Q: I have a small designed protein meant to bind a bacterial target, and I'd like to learn what makes it better or worse. What is the target, and where does the binder sit? The two sequences are these.
Target: MFIPEIPNNSLTDEITQIVELSKKLEDEGYYFDYDPPATEEELSSWEKEHSITIPESIKDWLRFSGYSNICNELAIIKGVKAFKIDCELVPDEMVIIGEVIGDGQFIGFSKENGEIMWEDHGEVTRLKSFDIFLKDTVIRMLQDS
Starting binder: MKELTRRQIGQKAFLEELLSRLQKAKNEKEKNITLKTLDLPLKFHFPGNEAADDLRRKIKAVIKENSQEGLEEVKKSLREIIKNI

In silico complex, binder last:
């Protein structure tokens, strides 16, 4: 399994935990795929093309891995080319950047105010930063596997 | 006629896709990847579902024993869960 270098940023603690869990679970036969980091040019080009600002906590994840398949599609954190805008299943303001597979939950951000948005079948939870989603969903599920 | 909720539509689509992958698996590696892909979503997204819990046990047994009979039982259980969504 390729694991990118863990960056020193707002998500360092969460990324470290996820990497440790990934190594443990890979030994048990689960699959993880971490693309190399997104470049600053890729991030800024997407922002300019769409006139949308990506929250820094989401950029901090992408600076670790530019597209992540966590534990056999249990959680997908997309690269910028796969972000979804104007999806009818979620609020109009929501840019979808990932999903929890098998249940149809979406994670993303508001293009209007930069809040992290966690959408679960019509119910939206707004979070201050992406680390809360990582702790309460990804890390929790991997620890409880 | 039963209308499915958005959650049920997503769950059905997921399980149908994985059943299709399992039917098309060409070797033990592809089979085991598909079985592992089913495992944790069955735990976390079908809570309290006895059929899903039983399917997870069958999946674990197939991965360990590589039984063709066990694999057919997994496919049958998966089809039944899909039917009852």

A: The target is an SMI1/KNR4 family protein from Ruminococcus, perhaps only one domain of it. The site mixes acidic residues (E28, E73, D103, E119, D120, E123, D144) with a greasier patch around Y30, L74, I101 and M141. The 85-residue binder meets it with two helices. On helix 1, R6 and R7 face the target's E119, D120 and D103, while F14 lies against I101 and G102. On helix 2, K36, T37, L40, F44 and H45 cover the stretch from E28 through N72 and L74 to D144. Every structure and every verdict on binding here is a computer's prediction; nobody has measured any of it.

Q: I'd welcome your opinion on whether R7K/T37L pushes the affinity of the binder up or down.

A: Down, by a large predicted margin, so the starting binder remains the working design. R7 bridges the target's D103 and D120 and touches H121; T37 rests on N72 and E73. With both replaced, neither new side chain has a position the model trusts. Lysine keeps the positive charge but leucine gives up polarity beside N72 and E73, which may hurt. The pair can't tell us which replacement costs more.

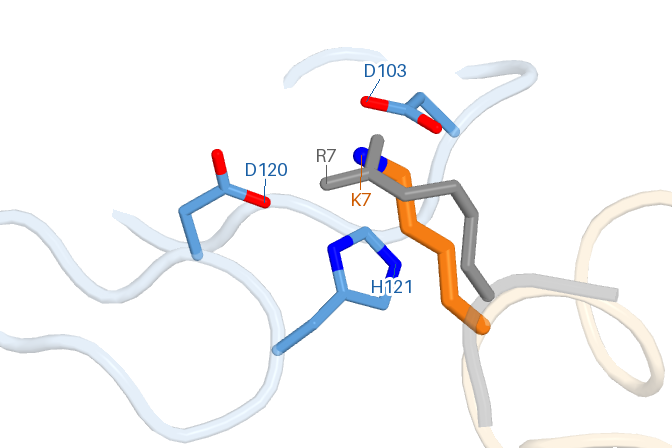
R7K, with the old arginine in gray, the new lysine in orange and the target's D103, D120 and H121 in blue; the variant is laid onto the earlier design's pose. Each close-up shows one of several predicted models, with close polar atoms joined by dashes; only those that persist from model to model count as bonds in the text.

Q: Would you be so kind as to tell me whether the L40F variant binds the target more tightly or more loosely than the working design does?

A: Neither; it is predicted to bind about as well, and the working design keeps L40. That leucine, on helix 2, touches the target's Y30, L74 and S145. F40 still reaches Y30 and L74 but trades S145 for C71. Elsewhere, R7 loses its contacts with D103. One greasy side chain replacing another probably explains the small effect.

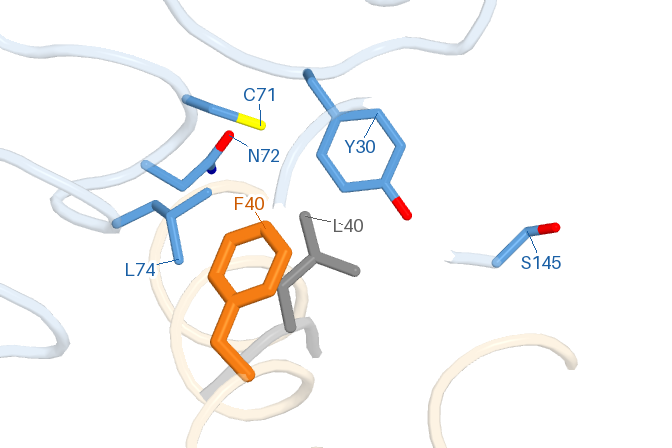
L40F, drawn with the target's Y30, C71, N72, L74 and S145.

Q: Should I prioritize F44M when choosing which binders to make?

A: No, deprioritize it; predicted binding falls, and F44 stays. Phenylalanine lies against the target's M141 and D144 on helix 2, whereas methionine has no reliable placement there. Both are greasy, so the loss may reflect the missing aromatic ring.

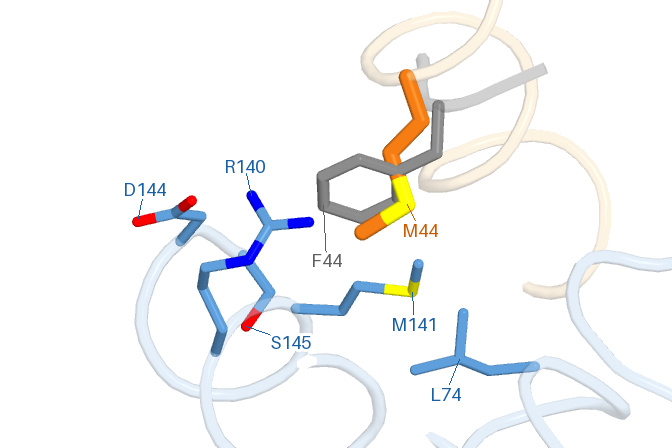
F44M, drawn with the target's L74, R140, M141, D144 and S145.

Q: Is I33A deleterious to binding of the target?

A: No, it is predicted to be neutral, and the working design is unchanged. I33 on helix 2 only grazes the target's N72, and so does the smaller alanine. With so little contact to lose, trimming the side chain plausibly costs little. There are small shifts elsewhere, including F14 losing its touch on I101.

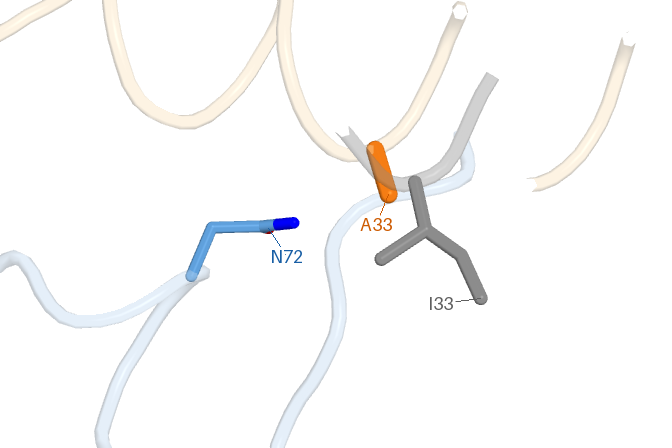
I33A, drawn with the target's N72.

Q: Is binding to the target worse or better with Q11H?

A: Neither; it is predicted to be unchanged, and Q11 stays. Q11, on helix 1, sits at the fringe of the target's G102 and D103. H11 gains an H-bond to D103, but R7 loses some contact with that same aspartate while keeping its salt bridge. The gain and the loss may roughly cancel.

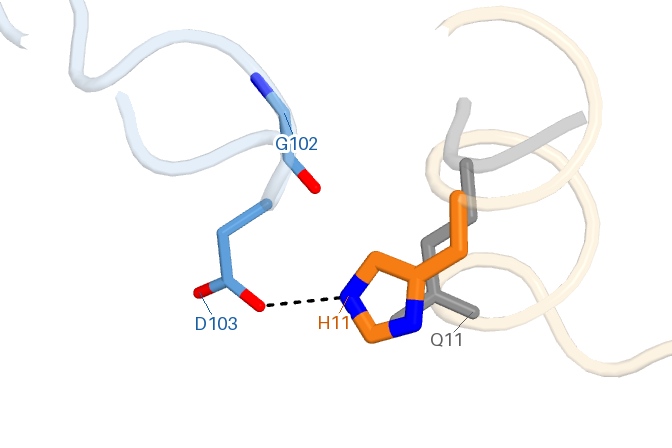
Q11H, drawn with the target's G102 and D103.

Q: Would K36D be considered an affinity-maturing change?

A: No, it is predicted to erode affinity badly, so K36 stays. The lysine, on helix 2, H-bonds to the backbone of the target's E28 and lies along G29 and Y30. Aspartate is shorter and negatively charged, and the model finds it no dependable place. Repulsion from the nearby E28 is a likely contributor.

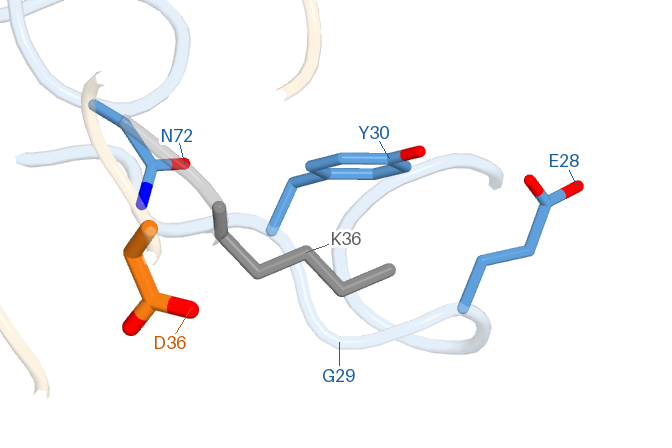
K36D, drawn with the target's E28, G29, Y30 and N72.

Q: I'd welcome your opinion on whether T37N, on its own, pushes affinity up or down.

A: Down, the predictions say, and T37 is retained. Threonine rests against the target's N72 and E73; asparagine's contacts there can't be modelled with confidence. Asparagine is polar too, so polarity alone doesn't seem to be enough. Its larger size, or the lack of threonine's methyl group, may matter.

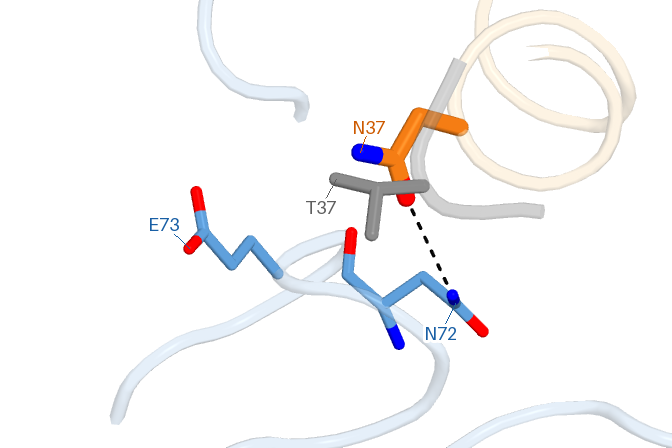
T37N, drawn with the target's N72 and E73.

Q: Does the R6V/T37L variant bind the target more tightly or more loosely than the working design?

A: More loosely, and by a wide predicted margin; neither replacement is kept. R6 on helix 1 forms a salt bridge with the target's E119, H-bonds to the backbone of L89 and touches H121. Valine has no charge to offer E119, a probable part of the loss. T37L also removes a polar side chain near N72 and E73, though, and the two effects can't be separated here.

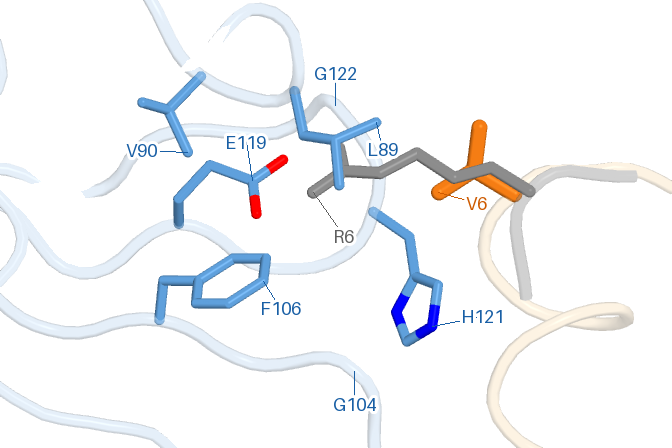
R6V, drawn with the target's L89, V90, G104, F106, E119, H121 and G122.

Q: Should I prioritize F44Q when choosing which binders to make?

A: No, put it low on the list; binding is predicted to fall, and F44 stays. Glutamine is close to methionine in length but polar, and it too lacks a trustworthy pose beside the target's M141 and D144. Like F44M, it gives up the ring, and it gives up greasiness as well.

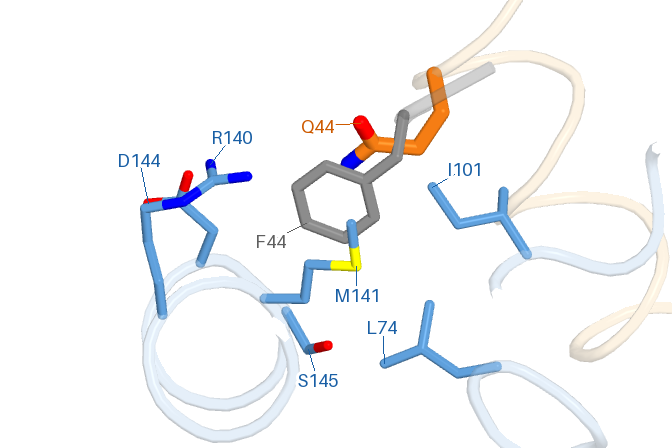
F44Q, drawn with the target's L74, I101, R140, M141, D144 and S145.

Q: Is L40V deleterious to binding of the target?

A: Yes, it is predicted to be deleterious, and L40 stays. Leucine's contacts with the target's Y30, L74 and S145 are no longer modelled reliably once valine takes its place. Valine is greasy but shorter, so it may not fill the space that leucine and phenylalanine can.

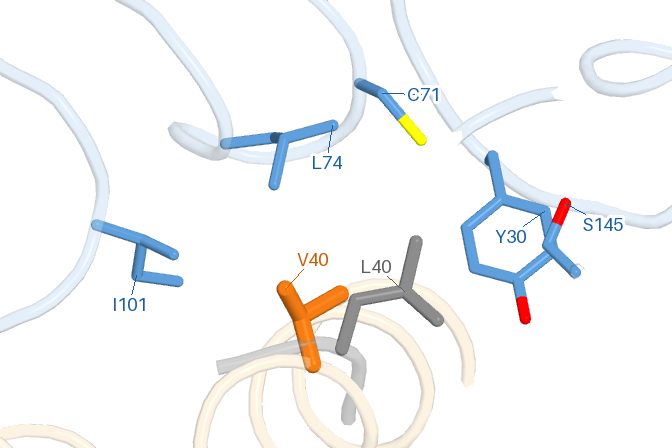
L40V, drawn with the target's Y30, C71, L74, I101 and S145.

Q: Is binding to the target worse or better with H45S/R56Q?

A: Neither; predicted binding is about the same, and neither replacement is adopted. H45, near the end of the helix 2 contact surface, H-bonds to the backbone of the target's I101 and touches G102 and D103. S45 H-bonds to D103 instead. R56, on helix 3, has no lasting contact with the target, and nor does Q56. R7 loses its contacts with D103, which may offset the serine's new bond.

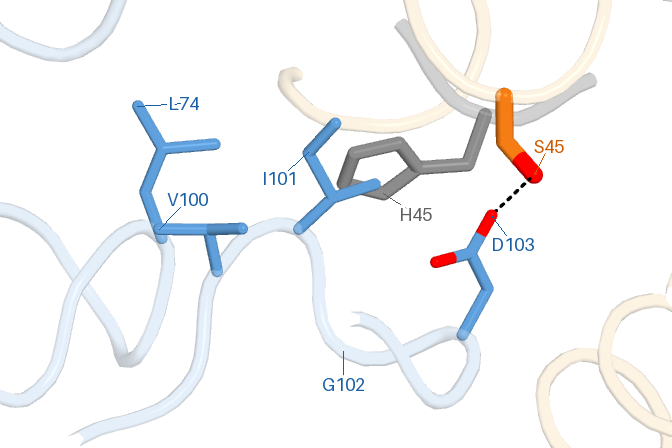
H45S from the H45S/R56Q pair, drawn with the target's L74, V100, I101, G102 and D103.

Q: Would H45S alone, with R56 left in place, be considered an affinity-maturing change?

A: Yes, it is predicted to mature affinity by a large margin, and S45 joins the working design. Serine H-bonds to the target's D103 and rests against it, while P41 and F44 now reach I101. R7 gives up D103, and F14 gives up I101. The smaller side chain may let the helix settle closer. Still, the contacts don't explain why the same serine brought no gain alongside R56Q.

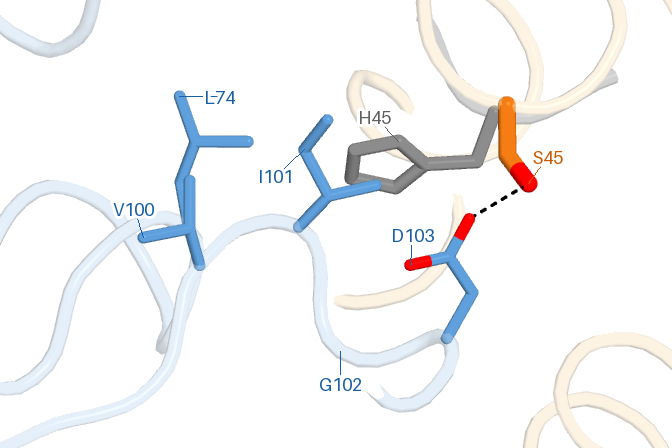
H45S alone, drawn with the target's L74, V100, I101, G102 and D103.

Q: With S45 in place, I'd welcome your opinion on whether F14R pushes affinity up or down.

A: Up, according to the predictions, and R14 is carried forward. F14, on helix 1, now touches only the target's G102. Arginine contacts G102 and D103, forms a salt bridge with E73 and H-bonds to the backbone of I101. A long, positive side chain suits this acidic stretch, which probably helps. T37 also gains an H-bond to N72, although contacts with Y30 are lost.

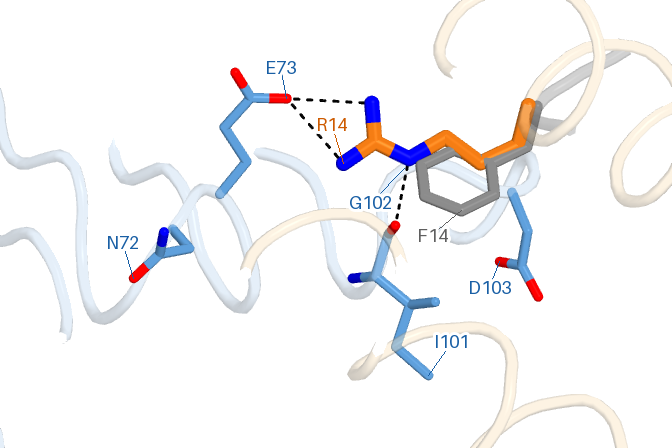
F14R, drawn with the target's N72, E73, I101, G102 and D103.

Q: Does the R7P/S45A variant bind more tightly or more loosely than the working design?

A: Far more loosely, by prediction, so R7 and S45 stay. R7 bridges the target's D120 and H-bonds to H121, and S45 H-bonds to D103; P7 and A45 hold no stable contact. R6 also loses its bonds to E119 and L89. Proline tends to disrupt helices, which could explain damage beyond its own position, but the share due to S45A is unknown.

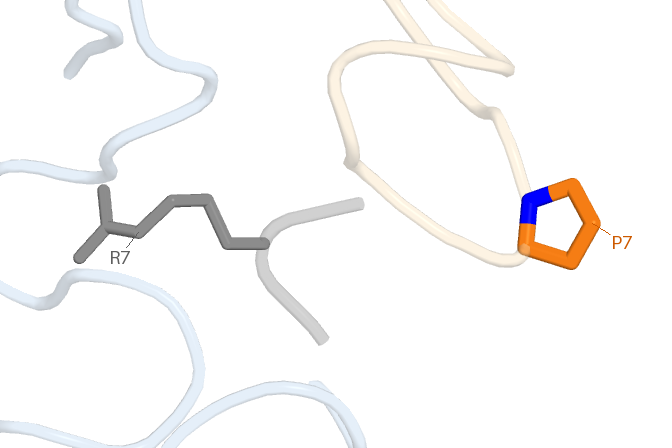
R7P, with the old binder laid onto the new pose; no target residue lies close enough to be drawn.

Q: Should I prioritize T37S when choosing which binders to make?

A: No, leave it aside; predicted binding falls, and T37 stays. Serine keeps the H-bond to the target's N72 but no longer lies against it. The only group removed is a methyl, so that small greasy contact may be worth having. R14 also loses its touch on D103.

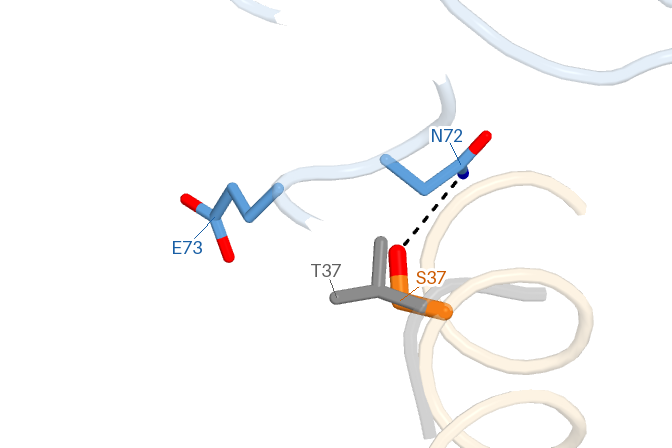
T37S, drawn with the target's N72 and E73.

Q: Is R14Q deleterious to binding of the target?

A: No, it is predicted to be neutral, and the working design keeps R14. Glutamine loses the salt bridge with the target's E73 and the contact with D103, yet still H-bonds to the backbone of I101 and touches G102. That shared H-bond may matter more here than the charge.

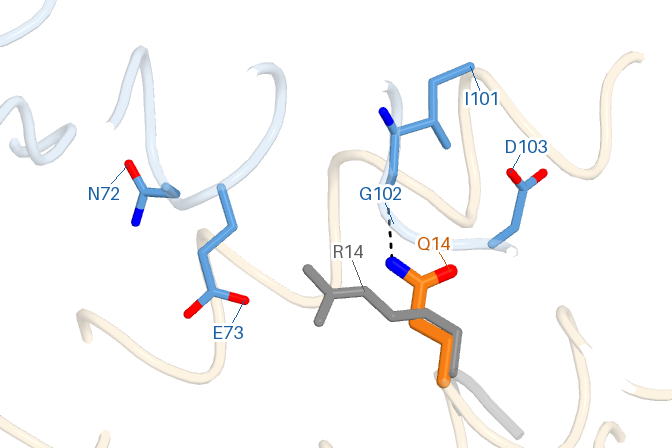
R14Q, drawn with the target's N72, E73, I101, G102 and D103.

Q: Is binding to the target worse or better with L40Y?

A: Worse, in the predictions, and L40 stays. Tyrosine keeps leucine's contacts with the target's C71 and L74 and even adds S145, with an H-bond. F44, however, loses L74. The contact list alone doesn't account for the drop; the bulkier, polar-tipped ring may simply fit less well.

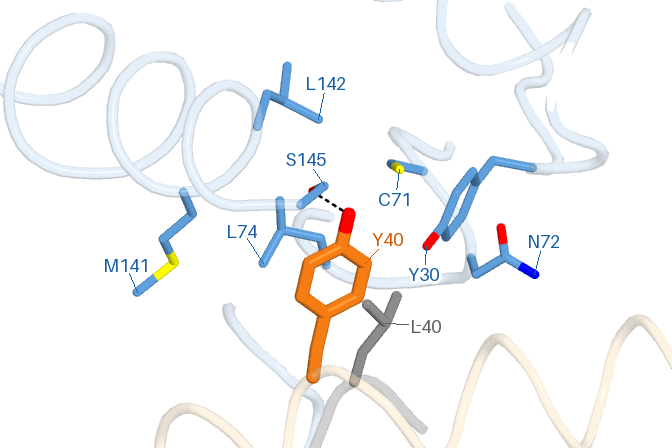
L40Y, drawn with the target's Y30, C71, N72, L74, M141, L142 and S145.

Q: Would I33Y/K36R be considered an affinity-maturing change?

A: Yes, the pair is predicted to mature affinity, and both replacements enter the working design. I33 offers only a backbone H-bond to the target's N72. Y33 keeps that, lies against Y31, N72 and E73, and H-bonds to N69 and E73. R36 still touches G29 and Y30, but its H-bond moves from the backbone of E28 to that of G29. The tyrosine's many new contacts suggest it contributes, though the pair was never split.

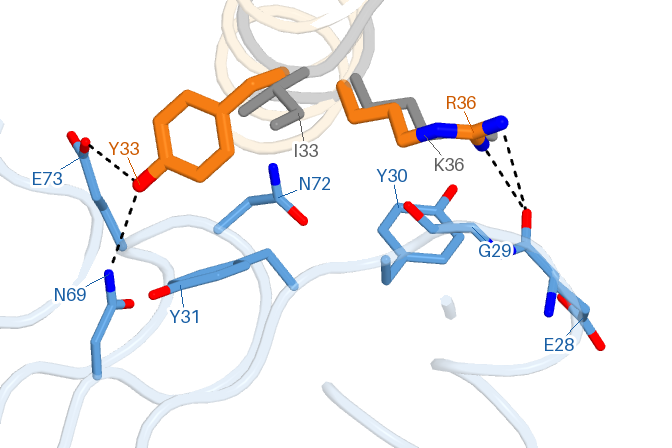
I33Y and K36R, drawn with the target's E28, G29, Y30, Y31, N69, N72 and E73.

Q: I'd welcome your opinion on whether R36P/F44I pushes affinity up or down.

A: Down, as predicted, and neither is kept. P36 touches only the target's Y30, losing R36's H-bond to G29. I44 holds M141 and gains I101 but drops L74 and D144. Losing a charged side chain and an aromatic one may both hurt; their shares can't be told apart.

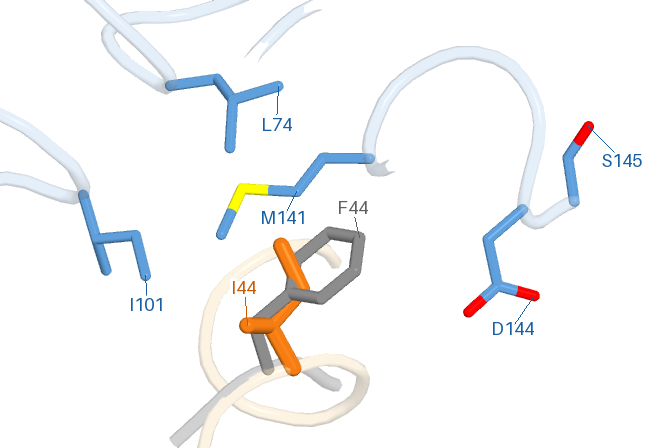
F44I from the R36P/F44I pair, drawn with the target's L74, I101, M141, D144 and S145.

Q: Where does that leave the working design?

A: The best design overall is the one carrying F14R, I33Y, K36R and H45S, and it is predicted to bind far better than the starting binder.
Best design: MKELTRRQIGQKARLEELLSRLQKAKNEKEKNYTLRTLDLPLKFSFPGNEAADDLRRKIKAVIKENSQEGLEEVKKSLREIIKNI

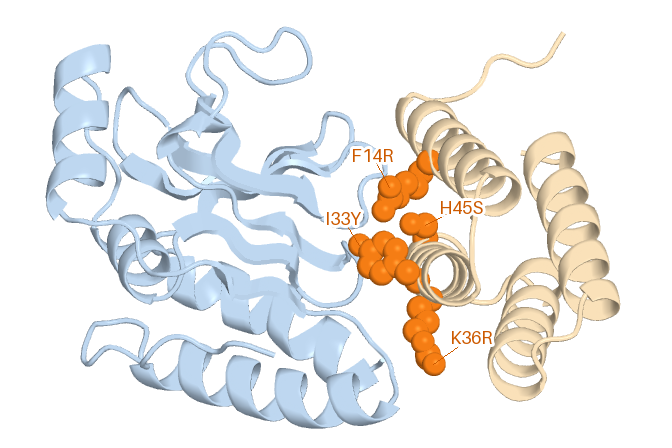
The whole complex, with the target in pale blue, the binder in pale orange and the side chains that differ from the starting binder as orange spheres.

Q: What, then, does this target want from a binder?

A: The predictions favor positive charge on helix 1 and a closely fitted helix 2. Arginine at 6 and 7 faces the target's E119, D120 and E123; replacements at either position did badly, but always alongside another change. Position 14 favors a long polar side chain over phenylalanine, and arginine and glutamine do about equally well.

On helix 2, F44 looks hard to replace: methionine and glutamine each weaken predicted binding, and isoleucine did so in a pair. Position 40 wants a greasy side chain of the right size. Leucine suits it, phenylalanine was tolerated in the starting binder, and valine and tyrosine fell short. Threonine at 37 beats asparagine and serine, and leucine appeared only in pairs that failed. Position 36 seems to want a positive side chain near E28 and G29, with lysine and arginine both workable. Tyrosine at 33 looks promising, though its gain came together with K36R. Serine at 45 is strongly favored over histidine, with the caveat that the gain vanished beside R56Q.

What to avoid is a negative charge at 36, and probably proline within either helix, since both prolines came in pairs that lost binding. A longer contact list isn't a safe guide either, as L40Y shows.